Engineer: The target is a sensor histidine kinase from Euryarchaeota, possibly just one domain of it, and the binder is a nanobody. What is the site like?

Target sequence: MATIDFADYTRNLLDFLSKSYFMESKSIKLNSKIGNVYLGMDTAMPLGMIINELVSNSLKHGFQNAVEGNVNVTLELNGNEFTLEVSDDGIGFPENVDFRKTTSLGLQLVTTLVDQINGTIELERTRGTSFKIHFKELKCKVKV

Starting nanobody: EVQLVESGGGLVQAGGSLRLSCVASGITLSKYGAAWYRQPPGNERDWVATILPDKTIYADSVKGRFTVSRDNAKNTLYLQMNSLEPEDTATYYCWDYGNLIWGQGTLVTVSS

Here is the predicted structure of the unmutated complex.
Amino acid sequence: MATIDFADYTRNLLDFLSKSYFMESKSIKLNSKIGNVYLGMDTAMPLGMIINELVSNSLKHGFQNAVEGNVNVTLELNGNEFTLEVSDDGIGFPENVDFRKTTSLGLQLVTTLVDQINGTIELERTRGTSFKIHFKELKCKVKV
Amino acid sequence: EVQLVESGGGLVQAGGSLRLSCVASGITLSKYGAAWYRQPPGNERDWVATILPDKTIYADSVKGRFTVSRDNAKNTLYLQMNSLEPEDTATYYCWDYGNLIWGQGTLVTVSS
Repeated sequence: MATIDFADYTRNLLDFLSKSYFMESKSIKLNSKIGNVYLGMDTAMPLGMIINELVSNSLKHGFQNAVEGNVNVTLELNGNEFTLEVSDDGIGFPENVDFRKTTSLGLQLVTTLVDQINGTIELERTRGTSFKIHFKELKCKVKV
Repeated sequence: EVQLVESGGGLVQAGGSLRLSCVASGITLSKYGAAWYRQPPGNERDWVATILPDKTIYADSVKGRFTVSRDNAKNTLYLQMNSLEPEDTATYYCWDYGNLIWGQGTLVTVSS
């Protein structure tokens, strides 16, 4: 029913997370690049939850010995497919850990929500950690 | 004043039950997403359960034992916790994804 300006929502969420985790002498920037995208709340809230967990993980674990770094959140639309990317330039996700099988409860929520929106998720470890989530905006209404 | 206030925590024996409440004041609790998280002593805050408009989602460790619900007339989120285990000992927090606000937390201690 309601829609939300997802760029604005994401900026507010990242501002909140920055304040919640910025109690240390580190200069970690949280950046977003989301165009003028309005999403229904039944799509926007799962994405917000995914962003919340992934950015929190980057802040908790990604910059253990660093004094500065970046966490980036992007949402792009190519054709009819969205790509949400949450990435950091930190120490990287551990090589010998499968994020789908981890006992981390935040990543359990992420994988559950990705499945809920009928999407896919992949992890890249080349420079820090990057999660890419691909999905289509599924409309629940029947064509008249 | 805008706040979320959790209550209902306490000391309970393993196998027991508790019902937590989270009352919003100064704002309307978001109908689009709210959650319970918990922070075990000496550990980080972990996700427990999320309520969306048309479904609820639970961490595997609490499925079948915990139920999240809401009462919009009372502006309140609930967590019914059954078959409690010592591993459920934590401070429990509510979170409102729409309003981007945490509660203060309520302590649950489960003794063997």

Analyst: It is a mostly helical surface, with exposed methionines and leucines alongside several charged residues. All structures and outcomes here are computed predictions, plausible but not confirmed by measurement. Numbering runs sequentially along each chain and follows no antibody scheme.

At the start, binder Thr50, Leu52 and Tyr97 gather around target Met49, while binder Leu100 rests against target Tyr9, Asn12 and Leu13. The framework contributes too: its Tyr37 hydrogen-bonds to target Glu53, and its Glu44 forms a salt bridge with target Lys60. Each trial is compared with the parent sequence, meaning the best design so far.

Engineer: The first trial is Leu52→Ser, in the binder's CDR2. How does it fare?

Analyst: It ranks far worse. Leucine lies against target Met49, a good match of two nonpolar side chains. With serine, no reliable binding arrangement is predicted, so there are no new contacts to describe. A small hydroxyl side chain probably covers the methionine poorly.

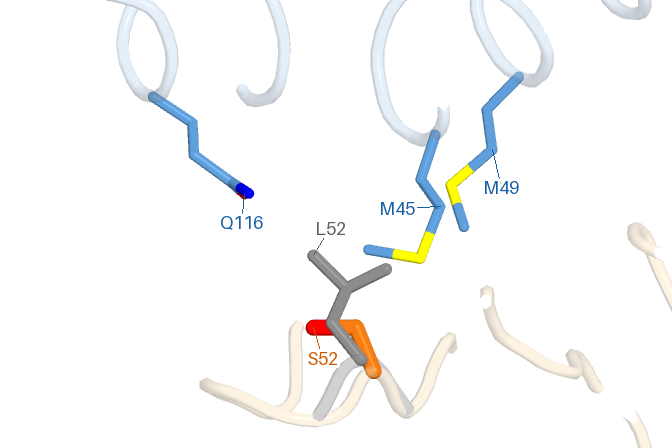
Binder Leu52→Ser, with the old side chain in gray, the new one in orange, and target Met45, Met49 and Gln116 in blue. The close-ups each come from a single predicted structure, whose polar contacts are dashed; the discussion ignores those that don't recur across predictions.

Engineer: What about Tyr32→Lys/Leu100→Phe, in CDR1 and CDR3?

Analyst: The pair ranks worse. Lysine keeps the tyrosine's contacts with target Met41 and Met45 and adds a salt bridge to Asp42. Phenylalanine keeps the leucine's contacts with target Tyr9, Asn12 and Leu13 and also reaches Phe16. These apparent gains don't explain the decline, and neither replacement can be blamed separately.

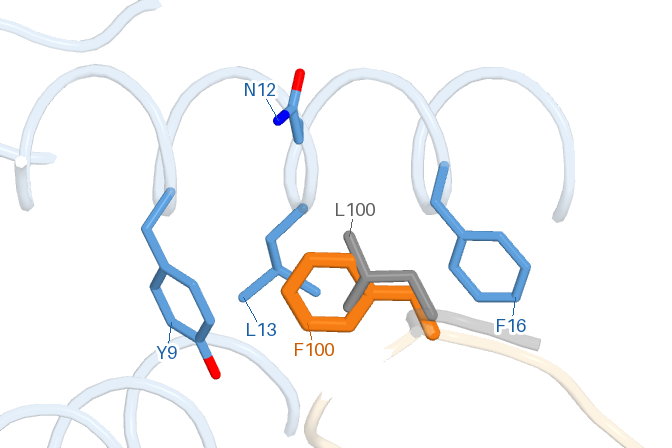
Binder Leu100→Phe beside target Tyr9, Asn12, Leu13 and Phe16.

Engineer: And Tyr32→Leu on its own?

Analyst: That ranks worse than the parent sequence. Leucine meets target Met41 and Met45, just as tyrosine does, so the contacts offer no clear cause. Being nonpolar is evidently not enough to make a residue preferable here.

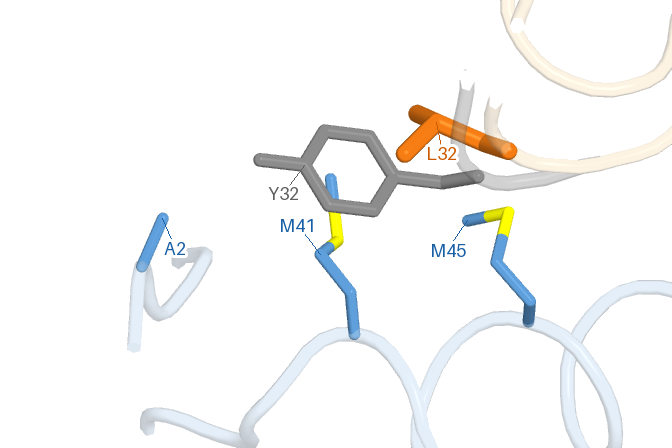
Binder Tyr32→Leu with target Ala2, Met41 and Met45.

Engineer: What happens with Tyr97→Arg, in CDR3?

Analyst: The design ranks far worse. Binder Tyr97 makes a backbone hydrogen bond to target Tyr9 and leans on Met49, whereas the arginine variant cannot be placed on the target with confidence. Arginine has the same backbone, so the likelier problem is its side chain, which would bring a charge against a nonpolar patch.

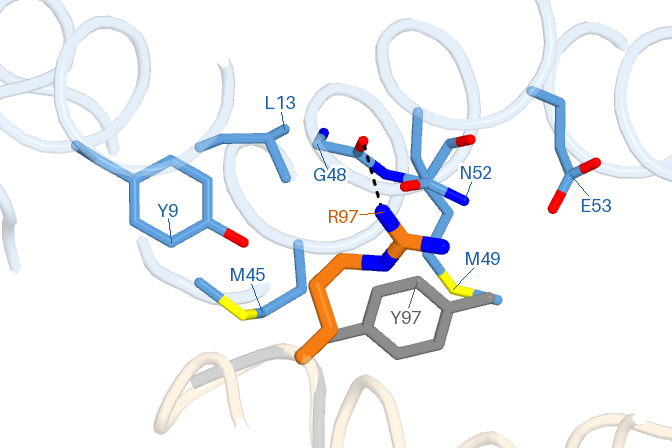
Binder Tyr97→Arg among target Tyr9, Leu13, Met45, Gly48, Met49, Asn52 and Glu53.

Engineer: How does Ile57→Asp do, in CDR2?

Analyst: It ranks far worse. The isoleucine only grazes target Thr112, Leu113 and Gln116, yet with aspartate the predicted complex becomes uncertain. One possible reason is that even a light contact would shield the carboxylate from water without supplying a positive partner.

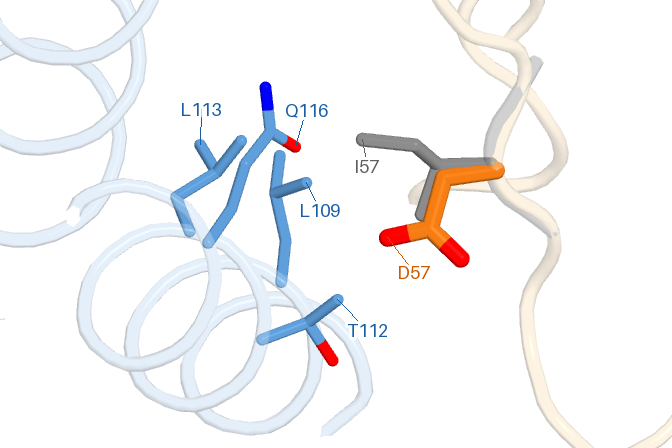
Binder Ile57→Asp, superimposed on the parent sequence's pose, near target Leu109, Thr112, Leu113 and Gln116.

Engineer: What does Tyr32→Asp do in CDR1?

Analyst: It ranks about the same, and the parent sequence is retained. Aspartate still touches target Met41 and Met45, although it sits near the like charge of Asp42. The aromatic ring therefore seems dispensable, but the contacts don't reveal why aspartate is tolerated when leucine loses ground.

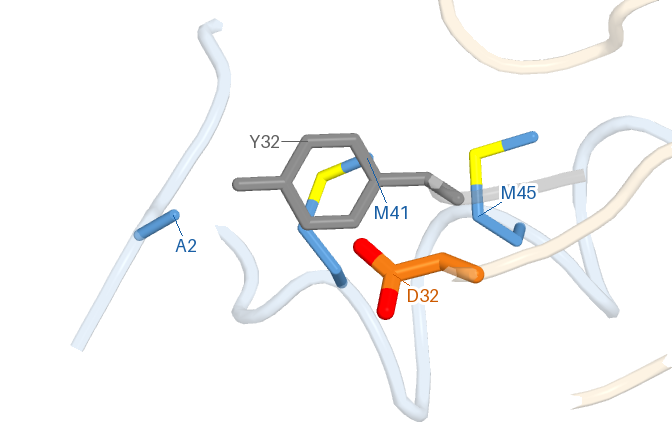
Binder Tyr32→Asp alongside target Ala2, Met41 and Met45.

Engineer: Next is Leu100→Ser, in CDR3.

Analyst: This trial ranks far worse. Leucine fits against target Tyr9, Asn12 and Leu13, along one face of a helix, and the serine variant has no dependable placement. Serine is probably too short and polar to cover that face.

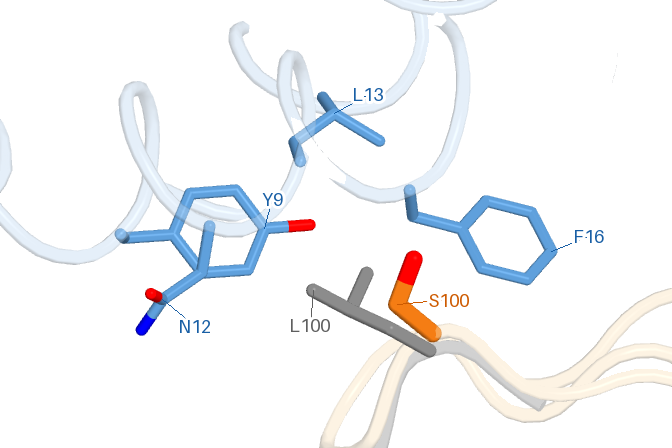
Binder Leu100→Ser, overlaid on the parent sequence's pose, with target Tyr9, Asn12, Leu13 and Phe16.

Engineer: And two CDR2 replacements together, Leu52→Arg/Ile57→Leu?

Analyst: Together they rank far worse. In the parent sequence, Leu52 contacts target Met49 and Ile57 brushes target Thr112, Leu113 and Gln116. The variant yields no trustworthy complex. A charge beside the methionine is a plausible cause, but the altered branching at binder position 57 may also contribute.

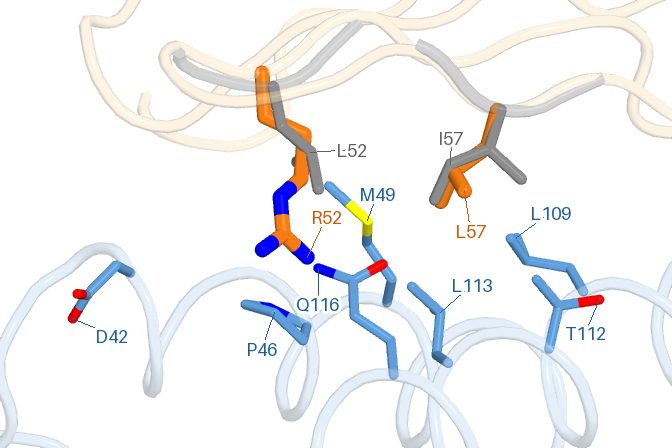
Binder Leu52→Arg/Ile57→Leu, overlaid on the parent sequence's pose, with target Asp42, Pro46, Met49, Leu109, Thr112, Leu113 and Gln116.

Engineer: What about Leu52→Ser/Ala59→Gly, also in CDR2?

Analyst: That combination ranks far worse, again without a settled position on the target. It removes the leucine beside target Met49 and an alanine that just reaches target Gln108. The serine alone already causes a large drop, so all this shows about glycine is that it fails to rescue the design.

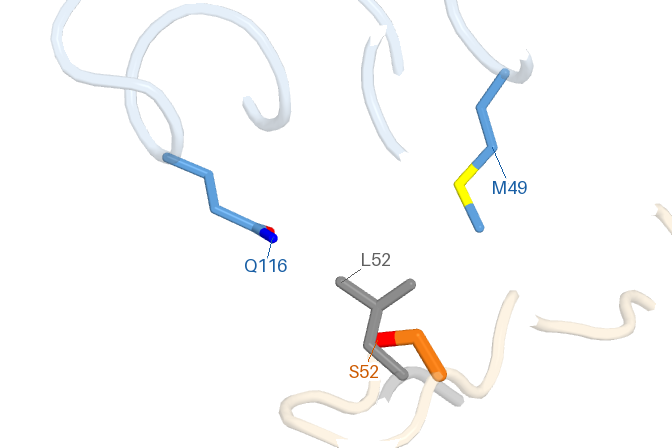
Binder Leu52→Ser near target Met49 and Gln116.

Engineer: How does Gly33→Leu turn out, in CDR1?

Analyst: It ranks worse. Glycine has only a glancing contact with target Met49, while leucine settles against target Met45. The added packing doesn't account for the result. Perhaps the loop needs glycine's small size or backbone freedom.

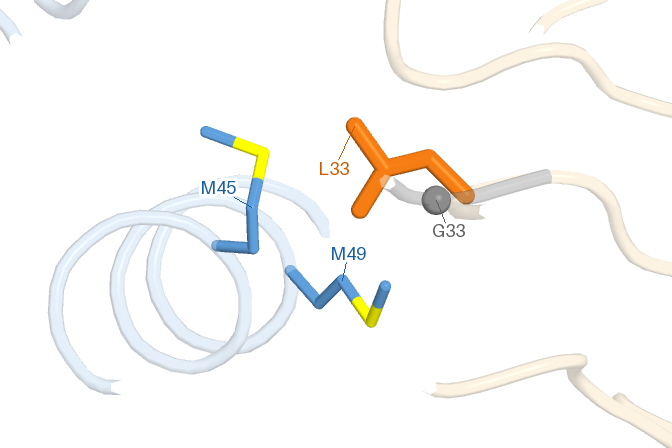
Binder Gly33→Leu with target Met45 and Met49.

Engineer: What comes of Ile57→Leu/Leu100→Glu, spanning CDR2 and CDR3?

Analyst: The variant ranks far worse. Binder position 57 goes from skimming target Thr112, Leu113 and Gln116 to resting on Leu109. Binder Glu100 still touches target Tyr9 and hydrogen-bonds to the backbone of Leu13, but loses the leucine's packing against Asn12 and Leu13. Like the serine trial, this suggests that position 100 needs nonpolar bulk, though the two replacements aren't separated here.

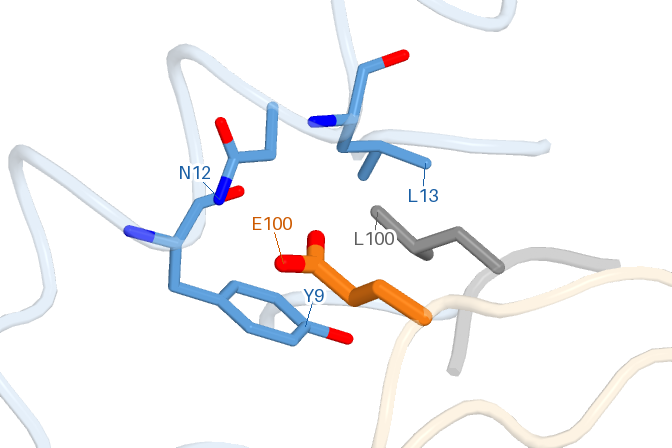
Binder Leu100→Glu beside target Tyr9, Asn12 and Leu13.

Engineer: And Tyr97→Phe, in CDR3?

Analyst: It ranks better and becomes the parent sequence. Phenylalanine preserves the backbone hydrogen bond to target Tyr9 and the contact with Met49, and now also lies against Gly48. Only a hydroxyl is removed, so a wholly nonpolar ring may sit more comfortably where the target's glycine leaves room on the helix.

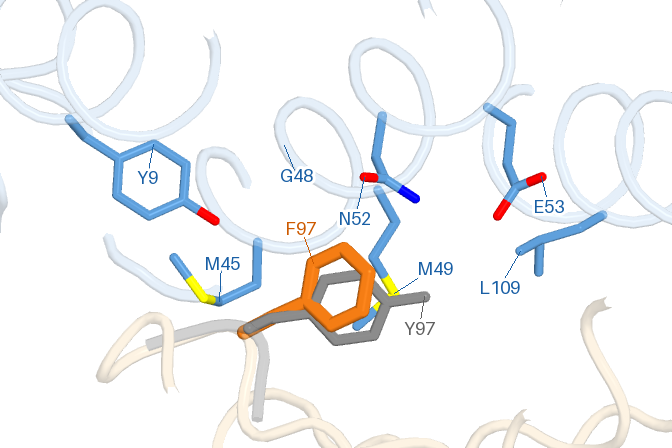
Binder Tyr97→Phe among target Tyr9, Met45, Gly48, Met49, Asn52, Glu53 and Leu109.

Engineer: With Phe97 carried forward, what does Tyr32→Phe/Ile57→Leu do?

Analyst: Against the new parent sequence, it ranks worse. Binder Phe32 keeps the contacts with target Met41 and Met45. Binder Ile57 now touches both Leu109 and Thr112 of the target, whereas leucine retains only Thr112. Isoleucine's shape may fit that helix better, but a paired trial can't establish it.

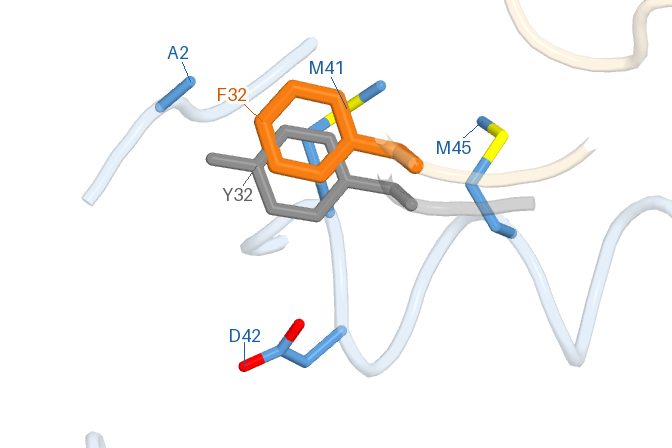
Binder Tyr32→Phe with target Ala2, Met41, Asp42 and Met45.

Engineer: What about the neighbouring CDR3 replacements Phe97→Leu/Gly98→Asp?

Analyst: This pair ranks better, and both are carried forward. Binder Leu97 keeps the backbone hydrogen bond to target Tyr9 and the contact with Met49, trading Gly48 for Met45. Binder Asp98 presses against target Met41, where glycine only brushes Tyr9, Met41 and Met45.

The surroundings shift too. Binder Tyr37 and Trp95 gain contact with target Met49 while binder Leu52 loses it, and a backbone hydrogen bond between binder Arg45 and target Lys60 disappears. The benefit may come from repacking around the methionines, and it can't be assigned to either replacement alone.

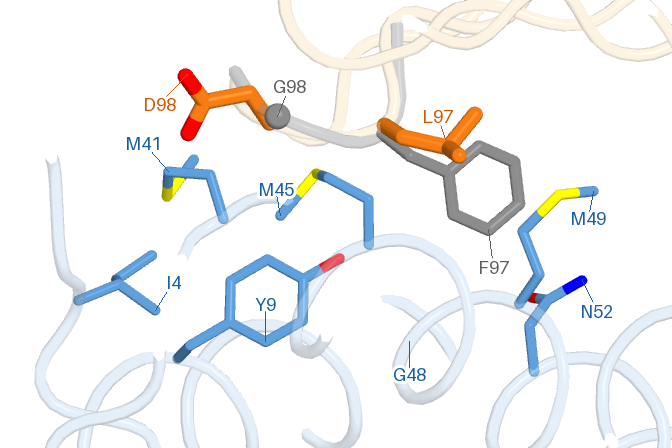
Binder Phe97→Leu/Gly98→Asp with target Ile4, Tyr9, Met41, Met45, Gly48, Met49 and Asn52.

Engineer: How does Pro53→Arg fare, in CDR2?

Analyst: It ranks better, so arginine joins the parent sequence. Proline has no consistent contact with the target, while arginine forms a salt bridge with target Asp42. Its long, positive side chain probably helps by reaching an acidic partner without giving up an existing contact at that position.

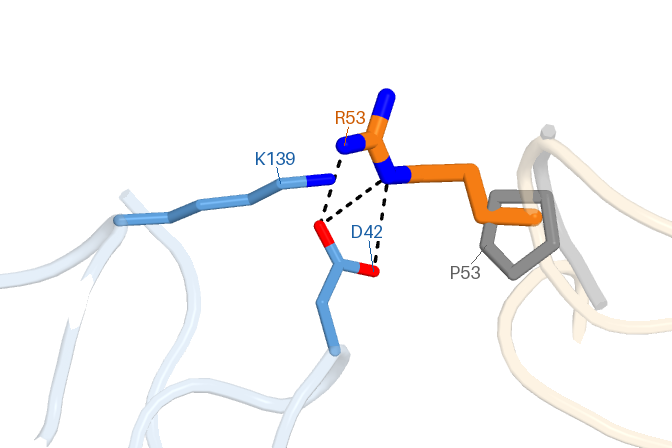
Binder Pro53→Arg with target Asp42 and Lys139.

Engineer: And Tyr32→Phe by itself, on this parent sequence?

Analyst: Its rank is essentially unchanged, so tyrosine stays. Either ring lies against target Ala2 and Met41, suggesting that the hydroxyl adds little. This hints that Ile57→Leu is the costly half of the earlier pairing with Phe32, although the parent sequence differs between those trials.

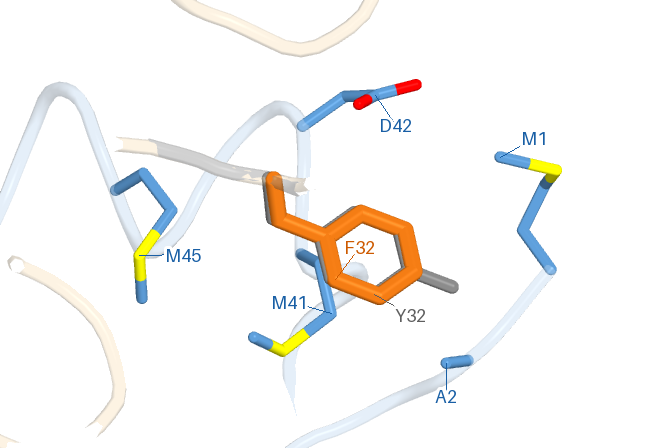
Binder Tyr32→Phe near target Met1, Ala2, Met41, Asp42 and Met45.

Engineer: Which design is best overall?

Analyst: The one carrying Pro53→Arg/Tyr97→Leu/Gly98→Asp. It ranks far better than the starting nanobody, and its interface is predicted with confidence.

Final sequence: EVQLVESGGGLVQAGGSLRLSCVASGITLSKYGAAWYRQPPGNERDWVATILRDKTIYADSVKGRFTVSRDNAKNTLYLQMNSLEPEDTATYYCWDLDNLIWGQGTLVTVSS

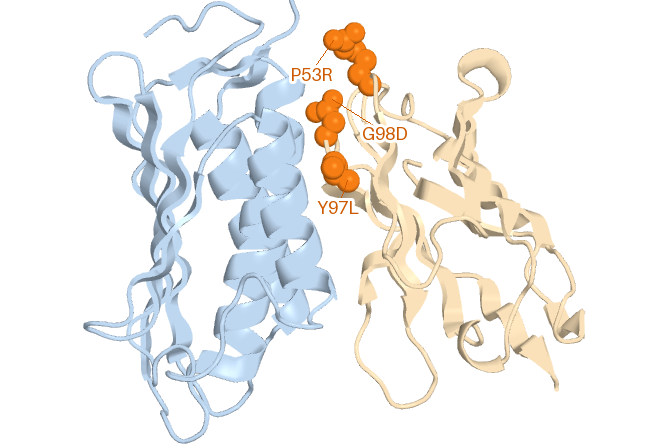
The whole final complex, with the target in pale blue, the binder in pale orange, and the side chains that differ from the start as orange spheres.

Engineer: So what does this target want from a binder?

Analyst: The predictions favor nonpolar cover for its methionines and the nearby helix. At binder position 97, phenylalanine is preferred to tyrosine, and leucine paired with Asp98 does better still, the two together contacting target Met41, Met45 and Met49. Leucine is the favored residue at binder position 100, against target Tyr9, Asn12 and Leu13, and isoleucine at position 57, against target Thr112 and Leu113.

Unchanged binder residues supply further packing: Trp95 on target Leu13, Met49 and Asn52, Trp47 on target Leu109, and Trp102 on target Phe16. No trial tests their importance. Around this surface, the modelled complex pairs binder Arg53 with target Asp42, binder Glu44 with target Lys60, and binder Tyr37 with target Glu53.

On the binder, the predictions disfavor serine at 52 or 100, aspartate at 57, arginine at 97, and leucine at 32 or 33. Position 32 tolerates aspartate or phenylalanine without clear gain. Extra contacts alone don't guarantee a better rank, and the favored pattern keeps the nonpolar packing intact while adding a complementary charge from a position that makes no steady contact.